# Shaping a nanobody against a bacterial VOC domain protein

A proline sits in a short loop of the target, a bacterial VOC domain-containing protein, between a phenylalanine and a pair of glycines. Nearby strands add tyrosines and a tryptophan to the site.

Target: MREDGKIDYIEWPGGDLPATKAFYSAAFGWTFADYGPDYVAFEGQGTDGGFAKPQEGSSDRPLVILYAHDLEAMLDKVTAAGGVITAPIFSFPGGRRFHFTDPSGNELGVWSATGVE

Starting nanobody: QVQLVESGGGSVQAGGSLRLSCAASGSTLSDYVFGWFRQAPGKEREGVAALNNGSGSTYYADSVKGRFTVSLDNAKNTVYLQMNSLKPEDTALYYCAAVEPSPHMAFISGRWDYWGQGTQVTVSA

The predicted pose of the binder on its target:
Amino acid sequence: MREDGKIDYIEWPGGDLPATKAFYSAAFGWTFADYGPDYVAFEGQGTDGGFAKPQEGSSDRPLVILYAHDLEAMLDKVTAAGGVITAPIFSFPGGRRFHFTDPSGNELGVWSATGVE
Amino acid sequence: QVQLVESGGGSVQAGGSLRLSCAASGSTLSDYVFGWFRQAPGKEREGVAALNNGSGSTYYADSVKGRFTVSLDNAKNTVYLQMNSLKPEDTALYYCAAVEPSPHMAFISGRWDYWGQGTQVTVSA
């Protein structure tokens, strides 16, 4: 069960996905699921995560994604604590998400599998 | 643990409408994303529409936007695809699929966990 404010997923930039899969499989025994030619995902390696081919506007840094049941309430808490929203809440087939920068300049995401009740 | 059964396929003339149904059984489906996919002869299977039950978000392929509508009846555990203004290019075997929510956006292109057997839609010129 996912908990509010916990790290839930890490998305890494991936250049050569076949080579990346081969490396983590050989070195660490990871297995992957493909999501088209531009994304691979892994589970249970301390956290779930994925590697995404760079696209226009992509960061060259990992994106740590936290979880929240009430995404609107969490956005308000992040803003009140001094975070800067870099992408307001948006929807996608897997759920909803927003992005923010923390006071150190790191960009993070927060996602929810649920909608507004 | 989820079983999906499509129905509602058939033959129709161009410009007509069909409504596909996907009856879901097994576990409670309130947390699943449902998708409609299609595969024409000799082509790769493609995602057509999706509905996230938890958030209410929908996705449509560009080729069907404005013509197709996905919806869900939670009381019946049934997903619908309303297909209007059908074209011969829409002829395909249509599949219902389900998968758990995920934080990444490449979702529609990935592996879906549960699949129906498919229902044929044929659109005559």

Every structure and outcome here is a computed prediction, and none comes from an experiment. Numbering runs sequentially along each chain, without an antibody scheme. Changes are always to the binder, and each variant is compared with the template, the best design so far.

## P101->G

Is P101->G worth pursuing for binding? No, it is predicted to bind worse. In the template, this CDR3 proline rests against target W111 and A113, whereas the variant cannot be placed reliably. Glycine may cost both the ring's contact surface and its stiffening of the loop.

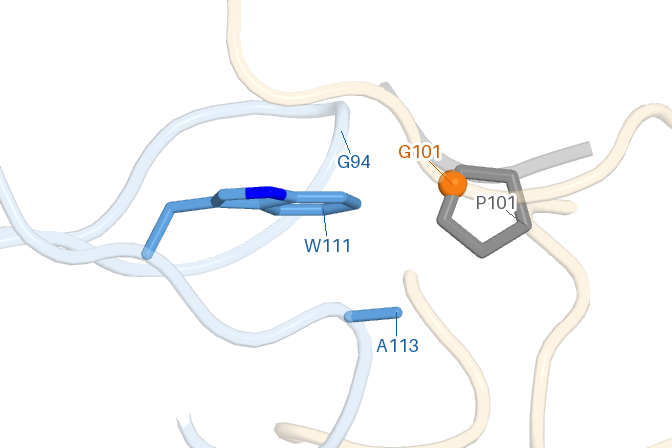
P101->G beside target G94, W111 and A113, with the old side chain gray, the new one orange and target residues blue. These views use one predicted model apiece and draw its polar contacts as dashes; a bond that most other predictions lack is treated as absent in the text.

## S55->G + G110->R

Does S55->G + G110->R bind more tightly or more loosely than the template? More loosely, by prediction. S55 in CDR2 lies against target R96, and G110 in CDR3 grazes target D34 and Y35. The variant's position is uncertain, so its new contacts are unknown and neither change can be singled out.

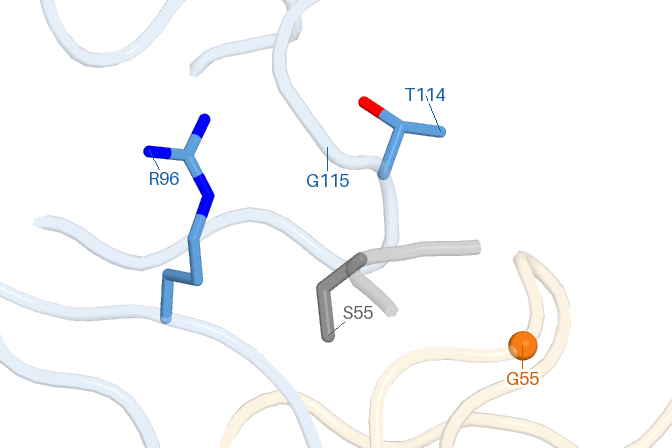
S55->G near target R96, T114 and G115, with the variant laid onto the earlier design's pose.

## H104->V

If we introduce H104->V, does binding go down? No, it is expected to hold steady. Valine keeps this CDR3 histidine's contacts with target Y9, Y35 and Y39, and binder M105 gains one with target R97. A small nonpolar group seems to suit these tyrosines about as well as the polar ring. The template stays.

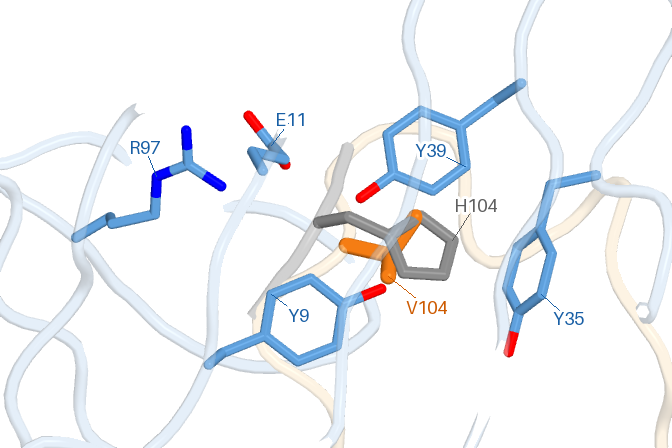
H104->V among target Y9, E11, Y35, Y39 and R97.

## G54->A + H104->V + M105->A + I108->Y

Could G54->A + H104->V + M105->A + I108->Y give a tighter hold? Yes, the modelled hold is tighter, and this variant becomes the template.

In CDR3, I108 has no lasting contact, but Y108 lies against target Y35 and Y39, plausibly a good match of aromatic rings. V104 keeps target Y9 and Y39 while releasing Y35, and A105 keeps target F92 while releasing F90. In CDR2, A54 trades a backbone hydrogen bond with target G115 for contact with T114.

Elsewhere, binder A50 meets target P93 and binder R111 meets target Y35, while binder N52 loses its hydrogen bond to P93. This variant cannot divide the credit among its changes.

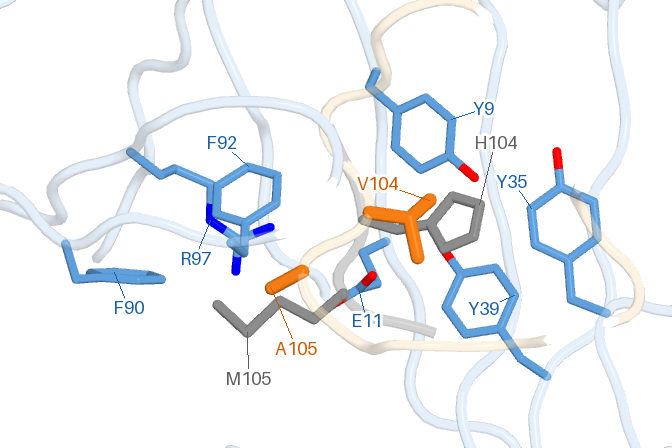
H104->V + M105->A among target Y9, E11, Y35, Y39, F90, F92 and R97.

## S109->E

After S109->E, does binding fall? No, the prediction stays level. Serine and glutamate alike only brush target Y35 from CDR3, so the added charge probably finds little to attract or repel. The change is not kept.

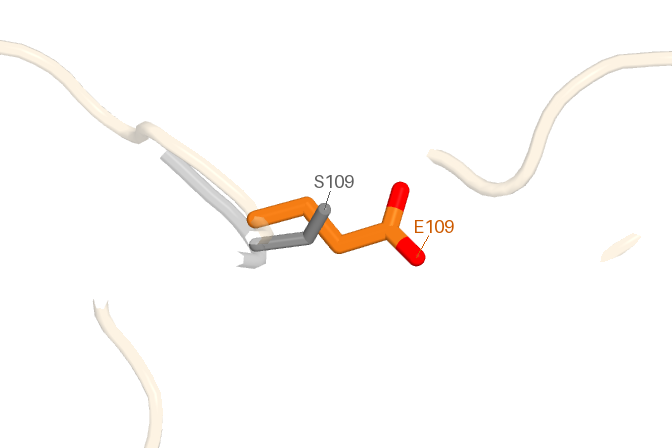
S109->E, with no target residue close enough to draw.

## A106->G

Is A106->G worth taking further? Yes, it is predicted to bind better, and it joins the template. Neither residue at this CDR3 position has a lasting target contact, and binder V33 loses its contact with target G94. The contacts do not explain the gain, though glycine may let the loop bend more comfortably.

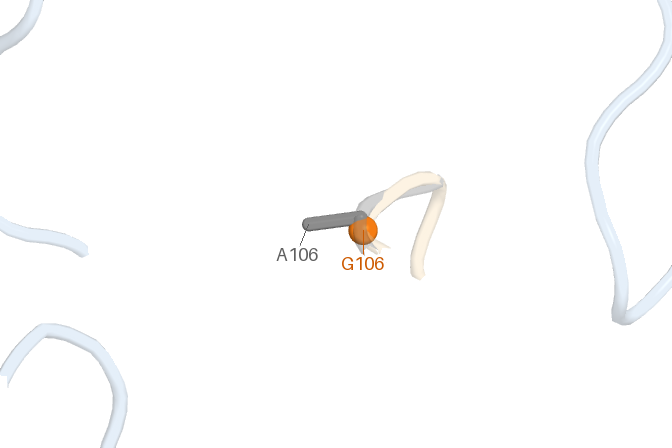
A106->G, with no target residue near enough to show.

## P101->A + V104->H + A105->M + Y108->I

Would P101->A + V104->H + A105->M + Y108->I tighten or loosen binding? It is predicted to loosen it greatly, with no dependable placement on the target. The variant restores three starting residues and removes the proline beside target W111 and A113. Losing that proline or the tyrosine facing target Y35 and Y39 could matter, but the effects are entangled.

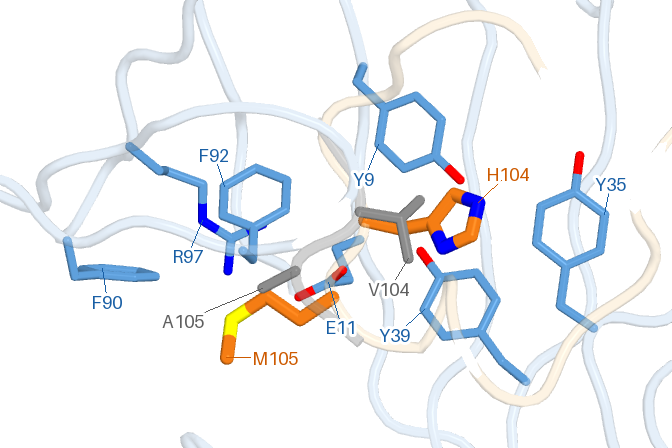
V104->H + A105->M with target Y9, E11, Y35, Y39, F90, F92 and R97.

## N53->G + R111->L

If we introduce N53->G + R111->L, does binding drop? No, computed binding goes up, and both changes enter the template. Position 53 in CDR2 makes no persistent contact before or after. In CDR3, leucine takes over arginine's contact with target Y35, and binder Y59 gains target S91. An uncharged, greasy side chain may suit the tyrosine ring, although the glycine could also contribute through loop shape.

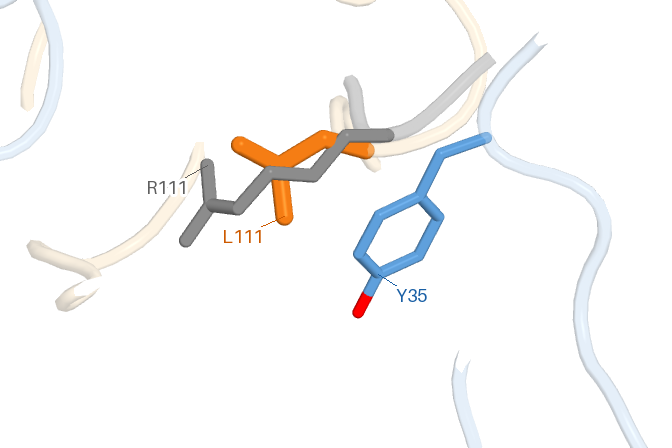
R111->L beside target Y35.

## G106->V + Y108->K

Could G106->V + Y108->K strengthen the hold? No, the modelled hold is far looser. G106 grazes target P93, while V106 grazes Y39. K108 merely skims target Y35, where tyrosine lies against both Y35 and Y39, and binder G110 loses its backbone hydrogen bond with Y35. Lysine probably replaces the ring poorly, and valine may also restrict the loop.

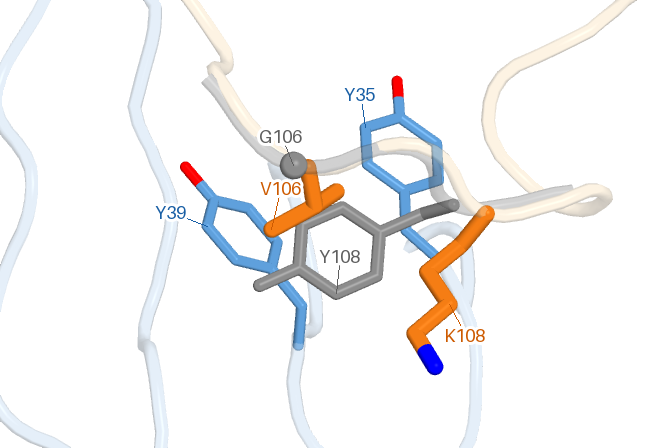
G106->V + Y108->K near target Y35 and Y39.

## V104->F + A105->P + Y108->K + L111->P

After V104->F + A105->P + Y108->K + L111->P, does binding fall? Yes, it is predicted to fall sharply. F104 exchanges target Y9 for Y35 while keeping Y39, and P105 adds target R97 to F92. K108 hydrogen bonds to target Y35 but gives up Y39, and binder P111 no longer reaches Y35. Binder N52's hydrogen bond moves from the backbone of target A113 to that of P93. The new contacts evidently do not compensate, perhaps because the added prolines distort CDR3.

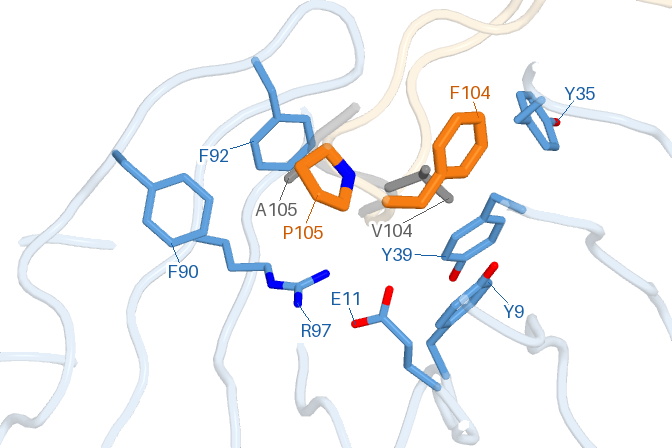
V104->F + A105->P amid target Y9, E11, Y35, Y39, F90, F92 and R97.

## A50->F

Is A50->F worth pursuing? No, it is expected to bind far worse. Both residues touch target P93 from CDR2, and binder V33 now touches it too. The contacts alone do not account for the drop, but a large ring may crowd a space that fits a methyl group.

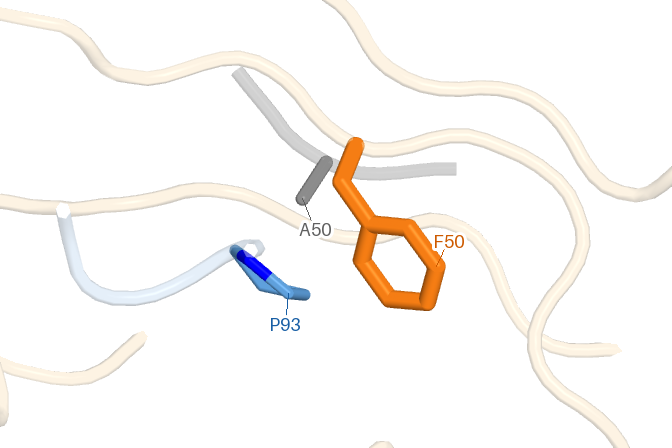
A50->F next to target P93.

## A54->G + S57->G + V104->F + L111->K

Does A54->G + S57->G + V104->F + L111->K bind more tightly or more loosely? Much more loosely, by prediction. The CDR2 glycines only skim target G115 and E117, in a region where the template's contact is already faint. F104 again leaves target Y9 for Y35. Binder K111 touches target A33 and Y35 and forms a backbone hydrogen bond with D34. Meanwhile, binder Y108 loses target Y39 and binder G110 loses its bond to Y35. Disturbing this tyrosine patch may outweigh the gains, though no single change is isolated.

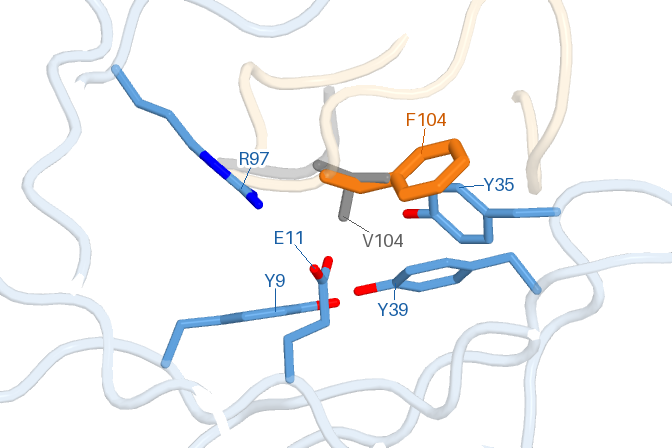
V104->F with target Y9, E11, Y35, Y39 and R97.

## A50->T + S102->A + P103->F + F107->Y

If we introduce A50->T + S102->A + P103->F + F107->Y, does binding go down? Yes, computed binding drops steeply, and the binder shifts on the target. T50 loses target P93, and A102 lacks serine's backbone hydrogen bond with target G94. F103 keeps target Y9, I65 and W111 and rests against F92 and R97, but lacks proline's backbone hydrogen bond to R97. Y107 adds target Y35 to P93. The bulky F103 may be displacing the loop, although the other changes could share responsibility.

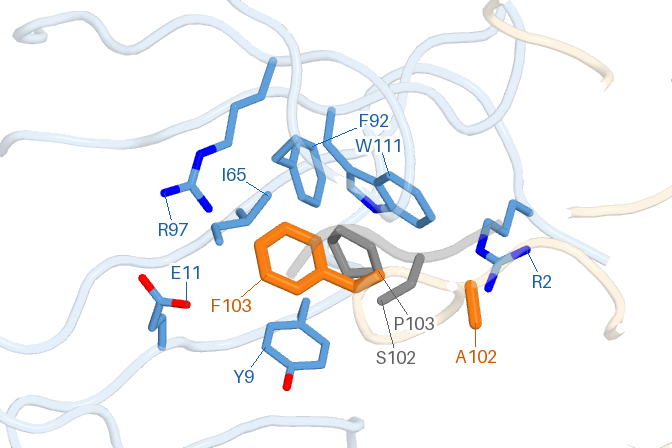
S102->A + P103->F among target R2, Y9, E11, I65, F92, R97 and W111.

## S109->L

Could S109->L give a tighter hold? No, the predicted hold is looser. Where serine only brushes target Y35, leucine forms a backbone hydrogen bond with it, and binder V33 and S55 gain target G94 and G115. These gains do not explain the result. Since glutamate is tolerated here, the position may face solvent and prefer a polar side chain.

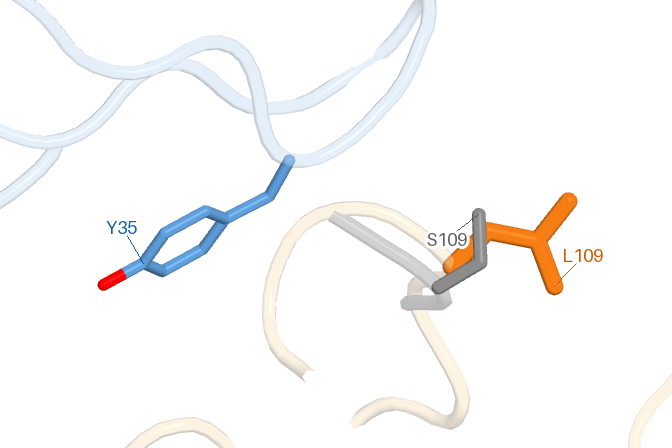
S109->L beside target Y35.

## Y108->I

After Y108->I, does binding fall? Yes, modelled binding falls a long way. Isoleucine still touches target Y35 and Y39, so having the same neighbours is not enough. Tyrosine's flat ring, or its hydroxyl, presumably fits them better than a branched aliphatic group. Made alone, this change shows that the template depends on Y108.

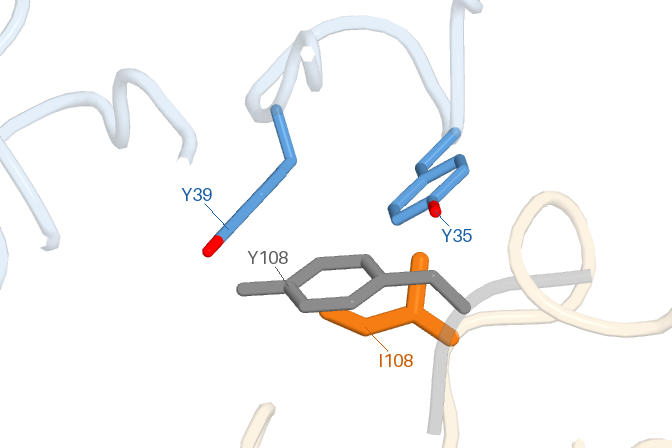
Y108->I against target Y35 and Y39.

## G110->W

Is G110->W worth taking further? No, it is predicted to bind much worse. Tryptophan settles against target Y35 and Y39, but glycine's backbone hydrogen bond with Y35 disappears, and binder Y108 loses both tyrosines. The new ring appears to take the place of a better partner.

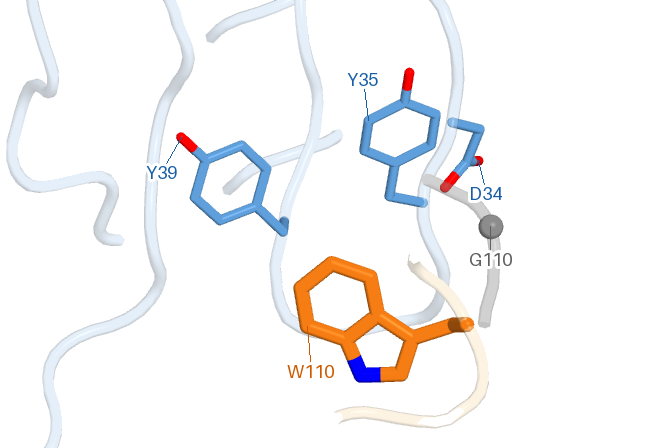
G110->W near target D34, Y35 and Y39.

## Y59->L

Would Y59->L tighten or loosen binding? It is expected to loosen it. Leucine keeps this CDR2 tyrosine's contacts with target S91, F92 and P93. Binder V33 and W112 gain target P93, while binder P103 loses target I65. A broad ring probably covers this stretch better than leucine does.

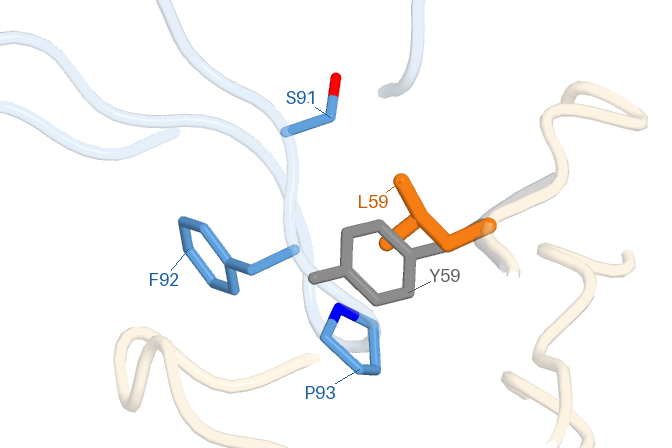
Y59->L along target S91, F92 and P93.

## V104->F + A105->G

If we introduce V104->F + A105->G, does binding drop? Yes, it is predicted to drop heavily, and the variant cannot be positioned with confidence. In the template, V104 touches target Y9 and Y39, and A105 touches target F92. Phenylalanine may be too bulky and glycine too flexible, but neither is tested alone.

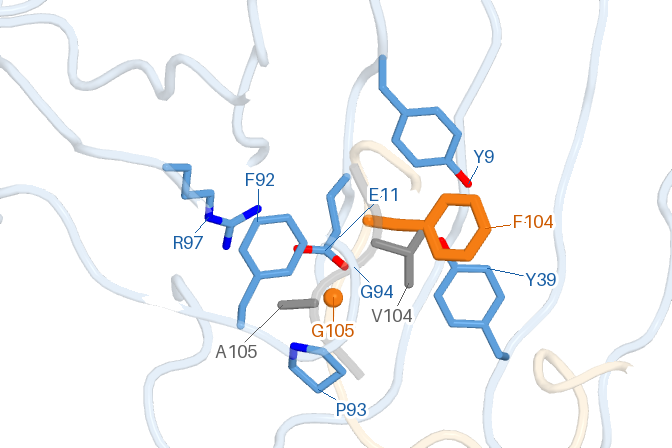
V104->F + A105->G with target Y9, E11, Y39, F92, P93, G94 and R97.

## What the predictions favor

The best design carries N53->G + G54->A + H104->V + M105->A + A106->G + I108->Y + R111->L. It is predicted to bind far better than the starting nanobody, with a confidently modelled interface.

Final nanobody: QVQLVESGGGSVQAGGSLRLSCAASGSTLSDYVFGWFRQAPGKEREGVAALNGASGSTYYADSVKGRFTVSLDNAKNTVYLQMNSLKPEDTALYYCAAVEPSPVAGFYSGLWDYWGQGTQVTVSA

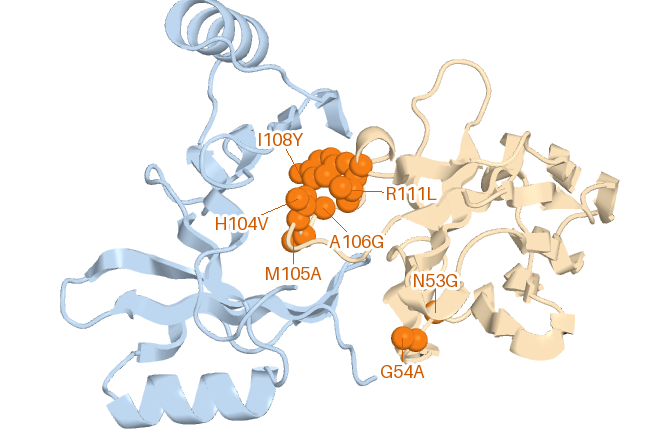
The whole final complex, with the target pale blue, the binder pale orange and side chains that differ from the start as orange spheres.

Around target Y35 and Y39, the predictions favor tyrosine at binder position 108, with glycine at 110 bonding to the backbone of Y35 and leucine at 111 alongside. At target P93, they favor a small A50 and an aromatic Y59, with binder F107 also in contact.

Between these patches, binder P101 meets target W111 and A113, S102 bonds to target G94, and P103 sits among target Y9, I65 and W111 while bonding to R97. Binder V104 and A105 supply compact contacts with target Y9, Y39 and F92, and binder N52 bonds to the backbone of target A113. Glycine is favored at binder position 106, and serine or glutamate serves at 109.

The predictions argue against large rings at binder positions 50 and 110, glycine at 101, isoleucine at 108, and leucine at 59 or 109. Phenylalanine at 103 or 104 and lysine at 108 are also suspect, though they appear only alongside other changes. Above all, avoid adding contacts at the expense of the existing aromatic fit and backbone hydrogen bonds.